Scientist: How does a binder grip a helix whose face mixes greasy side chains with serines and acids? That is the problem posed by this site on a Transcription factor AP-2 C-terminal domain-containing protein from Boreoeutheria.

The target sequence is: MVRDWVLIISSAVVFSGEAVHLARDFGYICETEFPAKAVSEYLNRQHTDPSDLHSRKNMLLATKQLCKEFTDLLAQDRTPIGNSRPSPILEPGIQSCLTHFSLITHGFGAPAICAALTALQNYLTEALKGMDKMFLNNTTTNRHTSGEGPGSKTGDKEEKHRK

The starting design, an 82-residue minibinder, is: QDPKVIRFQKRAKKFAALIAIDRNMMSTMRQLDAAGGDDPNLKRKLAELDRLFQAVAAIDVNDLTDDDIIEAYREMMRIVNN

Computed backbone of the complex, before any changes:
């Protein structure tokens, strides 16, 4: 009976380690291998009506903002994993909910959600770059102006929030 | 061919094997509880499954082979059926 509890605890610790590593490796794959640019070009071709461009751009920007808000929250999760007992920084109520979610998913859930959101955020970034090209072509802006532009600066600021 | 993609694929196989072994451990524990907690054969099976679980868990994912996975499932079924 006592040995059976030791086996259960030992198995749970191993599962949490392996599940976290699996989700993190998946996050790397989502970041590096998901075809965000190709998907963004394909989907942007479905939306050529000039009357829809503003609404679509606002939708993409809002979605990107919400993804950042959500991933920032998950980055503050201090669920104990294995022998780690980090000090919580979120309010106890929400941290308790996140801890429960982590327990039932063996630590997989939060990093897996972050992994999926990485692929989506890469898509949104590429789609917004493509929308900016469409706006430049559809305005009376001089098309011979060099491609230096606000797009590269706005696209790169997202990386500072990853720390 | 990317080493990190290969590592993800191996880690998924390792995790699936660990899940399968754990499910058999949990089933064996439920049988042991139903038998009053002291069945020597069920205790033996549980100890053997735990040893297999720990052996698979200890394999470095970069060294993991398909033969390691096949052998793990074969050994798991031998323990369960004996």
């Amino acid at each position: 009976m006592v040995r059976d509890w030791v086996l259960i605890i030992s198995s749970a610790v191993v599962f949490s380690g392996e599940a976290v590593h699996l989700a993190r490796d998946f996050g790397y794959i989502c970041e590096t291998e998901f075809p965000a640019k190709a998907v963004s070009e394909y989907l942007n071709r479905q939306h050529t009506d000039p009357s829809d461009l503003h609404s679509r751009k606002n939708m993409l920007l809002a979605t990107k903002q919400l993804c950042k808000e959500f991933t920032d929250l998950l980055a503050q999760d201090r669920t104990p994993i294995g022998n780690s007992r980090p000090s919580p920084i979120l309010e106890p109520g929400i941290q308790s909910c996140l801890t429960h979610f982590s327990l039932i998913t063996h630590g997989f859930g939060a990093p897996a959600i972050c992994a999926a959101l990485t692929a989506l955020q890469n898509y949104l970034t590429e789609a917004l770059k493509g929308m900016d090209k469409m706006f430049l072509n559809n305005t009376t802006t001089n098309r011979h102006t060099s491609g230096e532009g606000p797009g590269s600066k706005t696209g790169d600021k997202e990386e500072k929030h990853r720390k | 061919q990317d080493p990190k993609v290969i590592r993800f694929q191996k880690r998924a196989k390792k995790f699936a094997a660990l899940i399968a072994i754990d499910r058999n451990m949990m089933s064996t524990m439920r049988q042991l509880d139903a038998a009053g907690g002291d069945d020597p054969n069920l205790k033996r099976k549980l100890a053997e499954l735990d040893r297999l679980f720990q052996a698979v868990a200890a394999i470095d994912v970069n060294d993991l082979t398909d033969d390691d996975i096949i052998e793990a499932y074969r050994e798991m079924m031998r323990i369960v059926n004996n």

Colleague: It has to cover the nonpolar surface while giving polar groups suitable partners. The binder lays its first helix along the site, with its second helix alongside. However reasonable they sound, these structures and binding effects are all computed, not measured.

Scientist: The first mutant carries D22F, M29Q and Q54H. On the target, the old aspartate hydrogen-bonds to S11 and touches F15, the methionine meets D4 and I8, and the glutamine hydrogen-bonds to S10. Suppose I say these replacements impair recognition. True?

Colleague: Not true; predicted recognition improves, and this becomes the baseline. The new phenylalanine covers target I8, S11 and A12, the glutamine meets W5 and I8, and the histidine touches V14. Binder M25 and M26 also reach target I8. A ring may suit this largely nonpolar patch better than a charge, though no single replacement can take the credit.

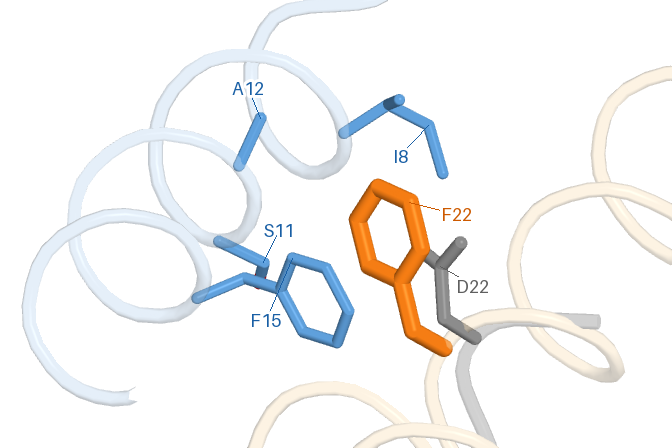
D22F beside target I8, S11, A12 and F15, with the old side chain gray, the new one orange and target residues blue. Only one of the repeated predictions is pictured each time, with dashes for its possible hydrogen bonds; some don't hold up in repeat predictions, and the text doesn't count them.

Scientist: Next come Q29M, L46R and F53Q. The old side chains rest on target W5 and I8, on L7, and on S11, V14 and F15, respectively. Does this strengthen the binder's hold?

Colleague: No, predicted binding gets far weaker, and the baseline stays. With no reliable bound arrangement, new contacts are unknown. Putting charged and polar groups against nonpolar surface is a plausible cause, but the three effects cannot be separated.

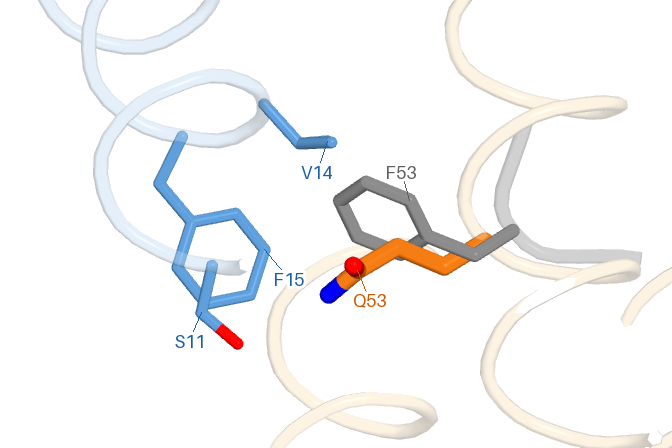
F53Q with target S11, V14 and F15.

Scientist: Take V5I, F8H and F15Y. Binder V5 touches target I29 and E33, while F8 lies against L22, D25, F26 and I29. The binder's F15 meets the target's own F15, plus E18, A19 and L22. Do these make a weaker binder?

Colleague: Yes, far weaker by prediction, so none is kept. The complex is too uncertain to read. Histidine and tyrosine both add polar atoms where plain rings cover greasy surface, which may be costly, although the bulkier isoleucine could contribute too.

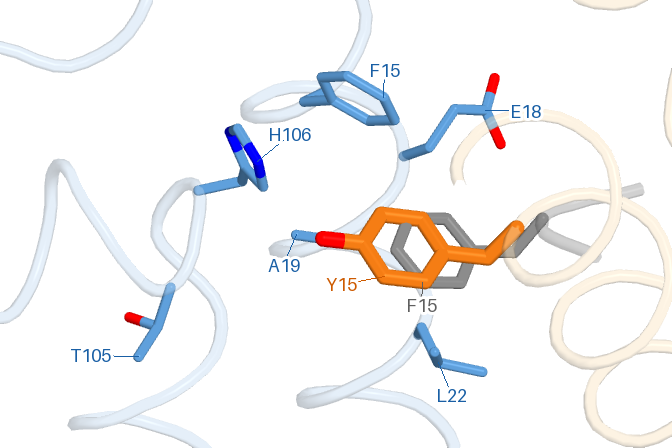
F15Y with target F15, E18, A19 and L22.

Scientist: Binder D60 sits in a loop, without lasting contact with the target. Should I expect D60E to leave binding intact, or change it?

Colleague: Expect a change for the better, and D60E joins the baseline. The glutamate keeps the charge, adds a carbon and likewise stays clear of the target, so the contacts do not explain the gain.

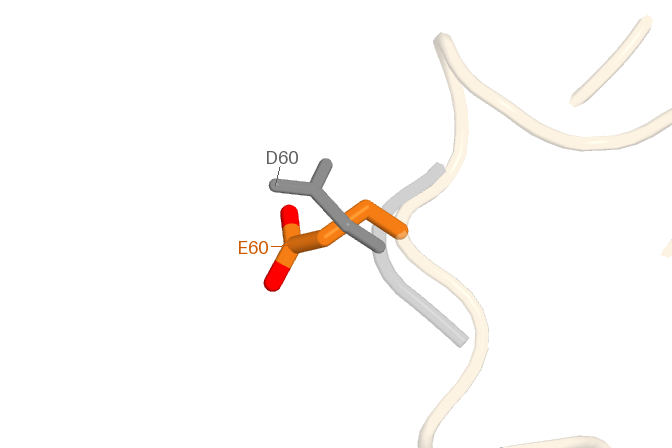
D60E, with no target residue near enough to be drawn.

Scientist: Binder R11, in the first helix, forms salt bridges with target E18 and D25 and lies against H21 and L22. Tell me plainly whether R11I helps or harms.

Colleague: It harms predicted binding severely and is dropped. No dependable placement on the target emerges. Arginine offers a long stem for packing and a positive tip for the acids, and short, neutral isoleucine presumably cannot do both jobs.

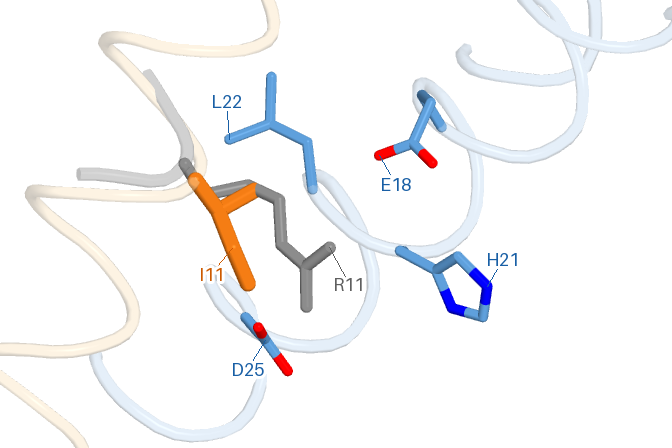
R11I with target E18, H21, L22 and D25.

Scientist: Further along that helix, binder L18 leans on target E18. Estimate whether L18E improves, impairs or maintains binding.

Colleague: It likely impairs binding in the prediction, so leucine stays. The new glutamate still touches target E18, bringing negative charges together, and binder R11 loses its salt bridge to that residue. Repulsion probably upsets the local charge pairing.

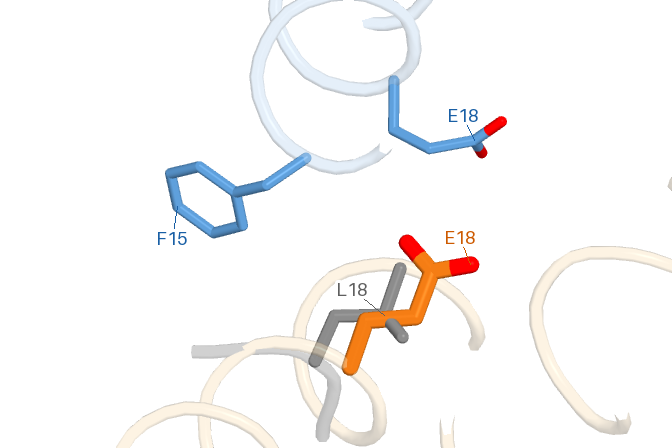
L18E with target F15 and E18.

Scientist: Now F15V, D33V and F53Y. Binder F15 covers target F15, E18, A19 and L22; binder D33 hydrogen-bonds to target W5; binder F53 meets target S11, V14 and F15. My claim is that this mutant impairs recognition. True?

Colleague: True, predicted recognition suffers greatly, and the baseline stands. The binder has no convincing position from which to read contacts. Shrinking a central ring, removing a hydrogen-bond acceptor and adding a hydroxyl near greasy surface could each matter.

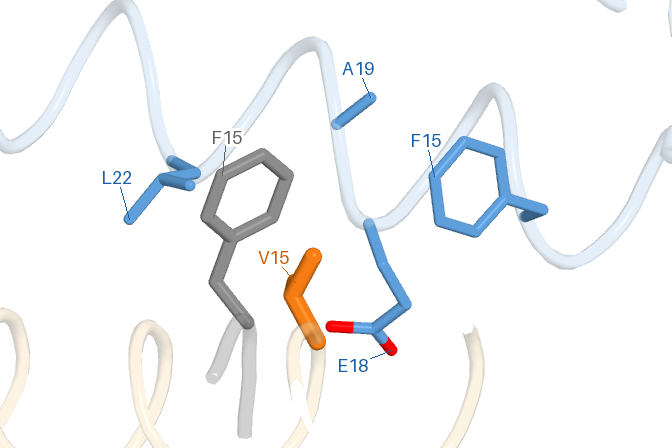
F15V with target F15, E18, A19 and L22.

Scientist: Consider F8M, R30L and F53M. Binder F8 spans target L22, D25, F26 and I29, binder R30 rests on target W5, and binder F53 covers target S11, V14 and F15. Does this mutant hold on more strongly?

Colleague: No, predicted binding stays roughly where it is, and so does the baseline. Binder M8 and L30 keep their predecessors' partners, while M53 retains only target F15. Binder V5 loses touch with target I29 and E33. Flexible, nonpolar methionine seems a passable substitute for either ring, at least in this combination.

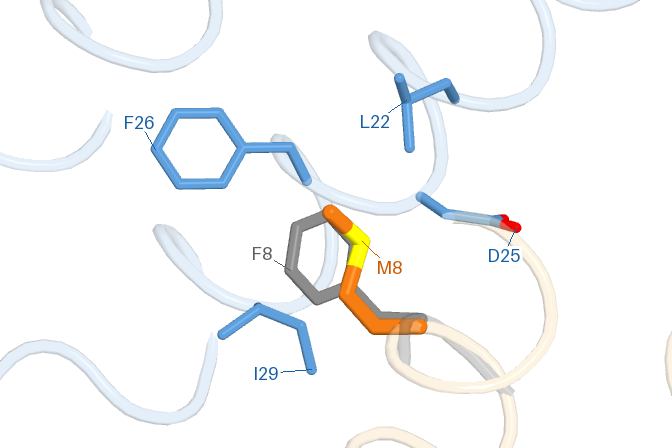
F8M with target L22, D25, F26 and I29.

Scientist: What about D33V alone? The aspartate hydrogen-bonds to W5, in a target loop. Is the result a weaker binder?

Colleague: Yes, it is predicted to be weaker, and the aspartate stays. Valine touches the tryptophan but cannot hydrogen-bond through its side chain. Binder F22 also loses target I8, and binder M25 and L46 lose target L7. The polar link may help seat this end of the interface.

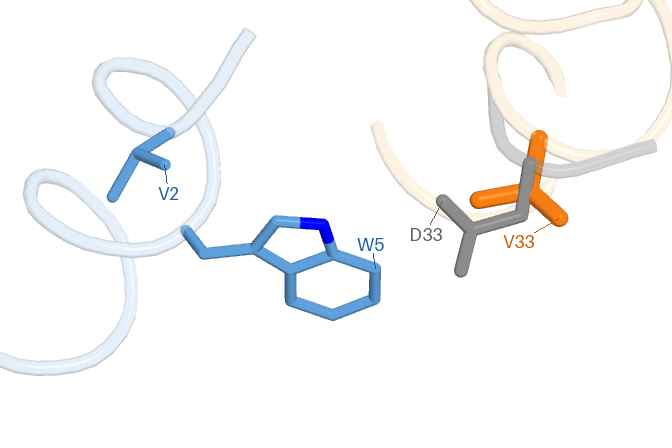
D33V with target V2 and W5.

Scientist: Binder I19, in the first helix, sits against target F15. Should I expect I19T to preserve binding or change it?

Colleague: Expect a large change for the better, and I19T enters the baseline. Threonine still touches target F15, while binder H54 now hydrogen-bonds to target S11 and touches V14. Perhaps the smaller side chain lets the helices settle differently, but these modest shifts do not clearly explain so large a gain.

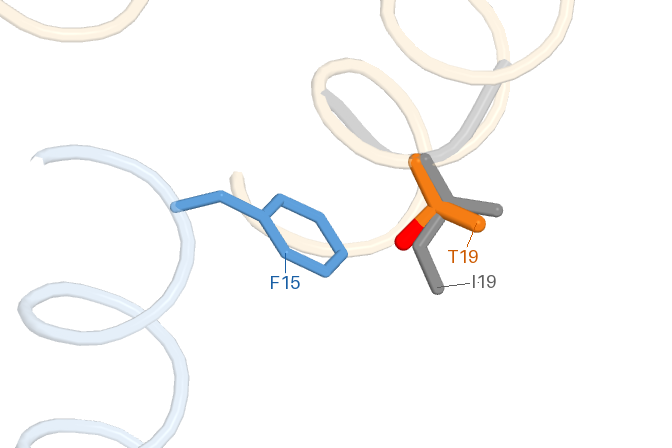
I19T with target F15.

Scientist: In the second helix, binder D50 touches target L7 and hydrogen-bonds to S11. Plainly, does D50N help or harm?

Colleague: Neither, really, in the prediction, and it is not adopted. Asparagine has a similar shape and keeps the same contacts, suggesting that the negative charge is dispensable here.

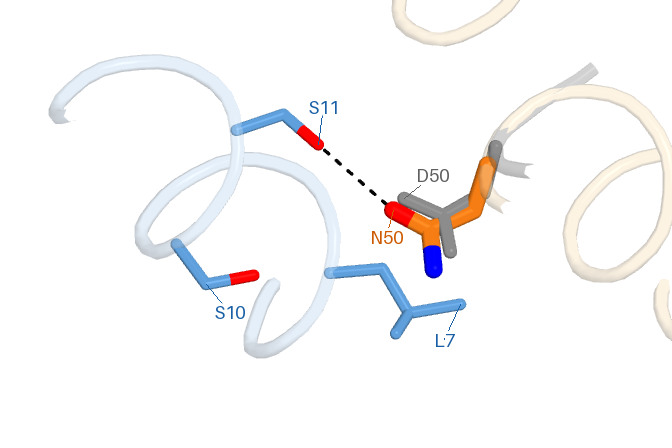
D50N with target L7, S10 and S11.

Scientist: Binder K14 makes a salt bridge with target E18. What is your estimate for K14N: improved, impaired or maintained binding?

Colleague: Likely maintained, going by the prediction, and the baseline keeps lysine. Asparagine makes no persistent target contact. The lost salt bridge may matter little because binder R11 still pairs with the same acid.

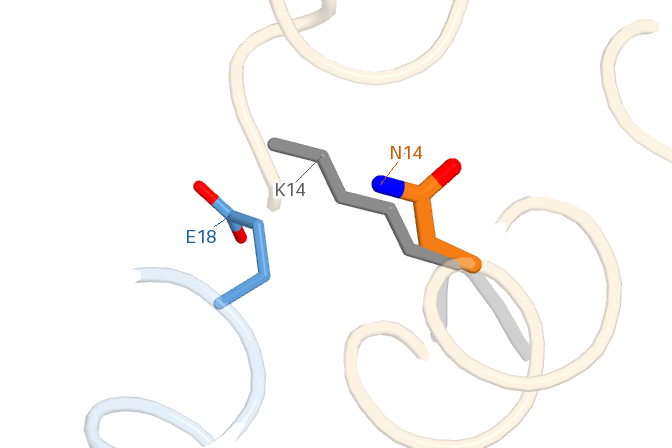
K14N with target E18.

Scientist: Binder M26 lies against target W5 and I8. Say M26I impairs recognition. True?

Colleague: Not true; predicted recognition stays steady, and the baseline is unchanged. Isoleucine keeps target I8 but loses W5, which suggests that this position need not reach the tryptophan.

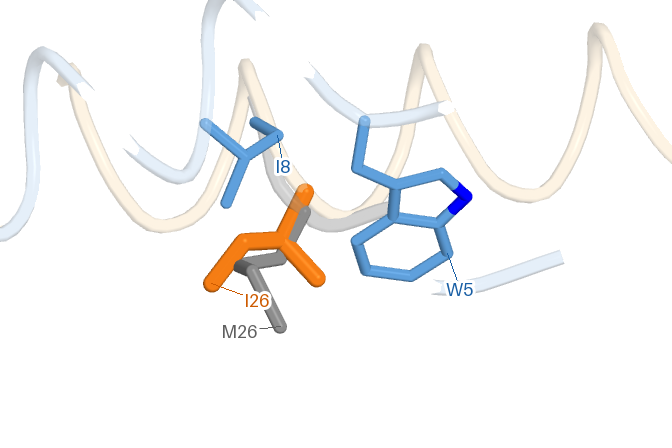
M26I with target W5 and I8.

Scientist: Binder Q1, at the tip of the chain, has no regular partner on the target. Does Q1P strengthen the hold?

Colleague: No, predicted binding is about the same, so glutamine remains. Proline finds no partner either, and its rigid backbone probably matters little at a free end.

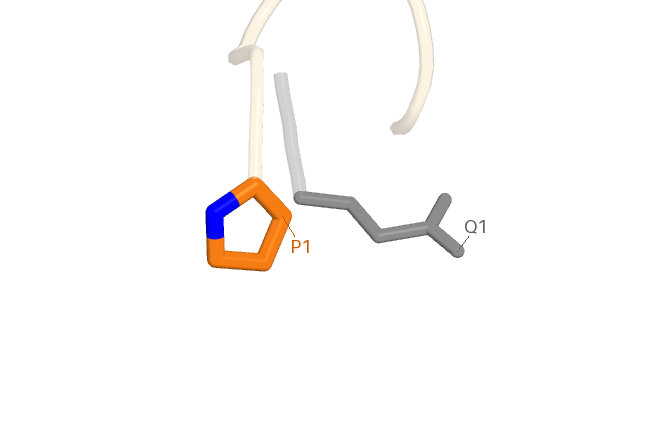
Q1P, with no target residue close enough to show.

Scientist: Then take F8R, F22M and M26I. Binder F8 covers target L22, D25, F26 and I29; binder F22 covers target I8, S11 and A12; binder M26 meets target W5 and I8. Do these make a weaker binder?

Colleague: Yes, far weaker by prediction, with no trustworthy bound structure, and they are discarded. M26I is tolerated alone, so suspicion falls on the other two. Arginine brings charge to a mostly greasy patch, despite target D25 nearby, and methionine lacks the ring's broad face. Either or both could be responsible.

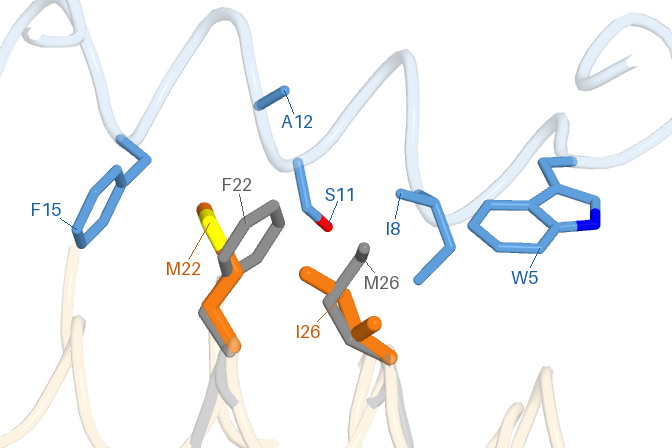
F22M and M26I with target W5, I8, S11, A12 and F15, the mutant being laid onto the earlier design's pose.

Scientist: Which design comes out best overall?

Colleague: The one carrying I19T, D22F, M29Q, Q54H and D60E. It is predicted to bind far better than the starting design, with a confidently modelled interface.

Its sequence is: QDPKVIRFQKRAKKFAALTAIFRNMMSTQRQLDAAGGDDPNLKRKLAELDRLFHAVAAIEVNDLTDDDIIEAYREMMRIVNN

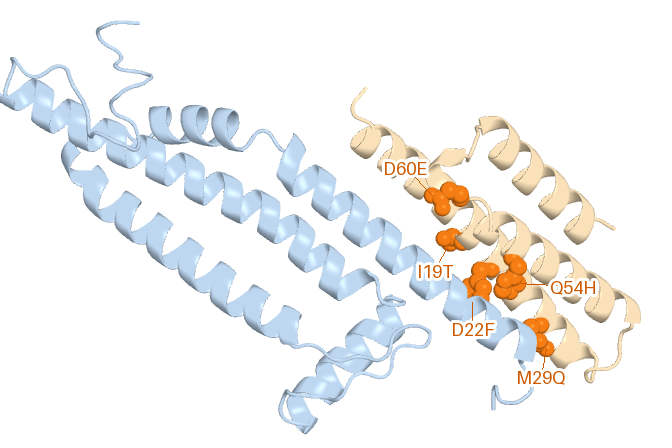
The whole final complex, with the target pale blue, the binder pale orange and side chains that differ from the start as orange spheres.

Scientist: So what does this target want from a binder?

Colleague: The predictions favor nonpolar cover along its helix, from I8 through F15 to I29, supplied by binder F8, F15, F22 and F53. The evidence for those rings comes from grouped replacements, and methionine appears acceptable at 8 and 53. Single replacements support arginine at binder position 11 for target E18 and D25, aspartate at 33 for target W5, and the smaller threonine at 19 beside target F15. Binder D50 and H54 offer hydrogen bonds to target S11, and glutamate is favored at 60 for unclear reasons. Binder positions 1, 14, 26 and 50 tolerate the changes tried.

The predictions argue against an acid at binder position 18, facing the target's glutamate, and against trading R11 or D33 for a short greasy side chain. Less certainly, they disfavor polar or charged groups at binder positions 8, 15, 46 and 53, where the target presents mostly nonpolar surface.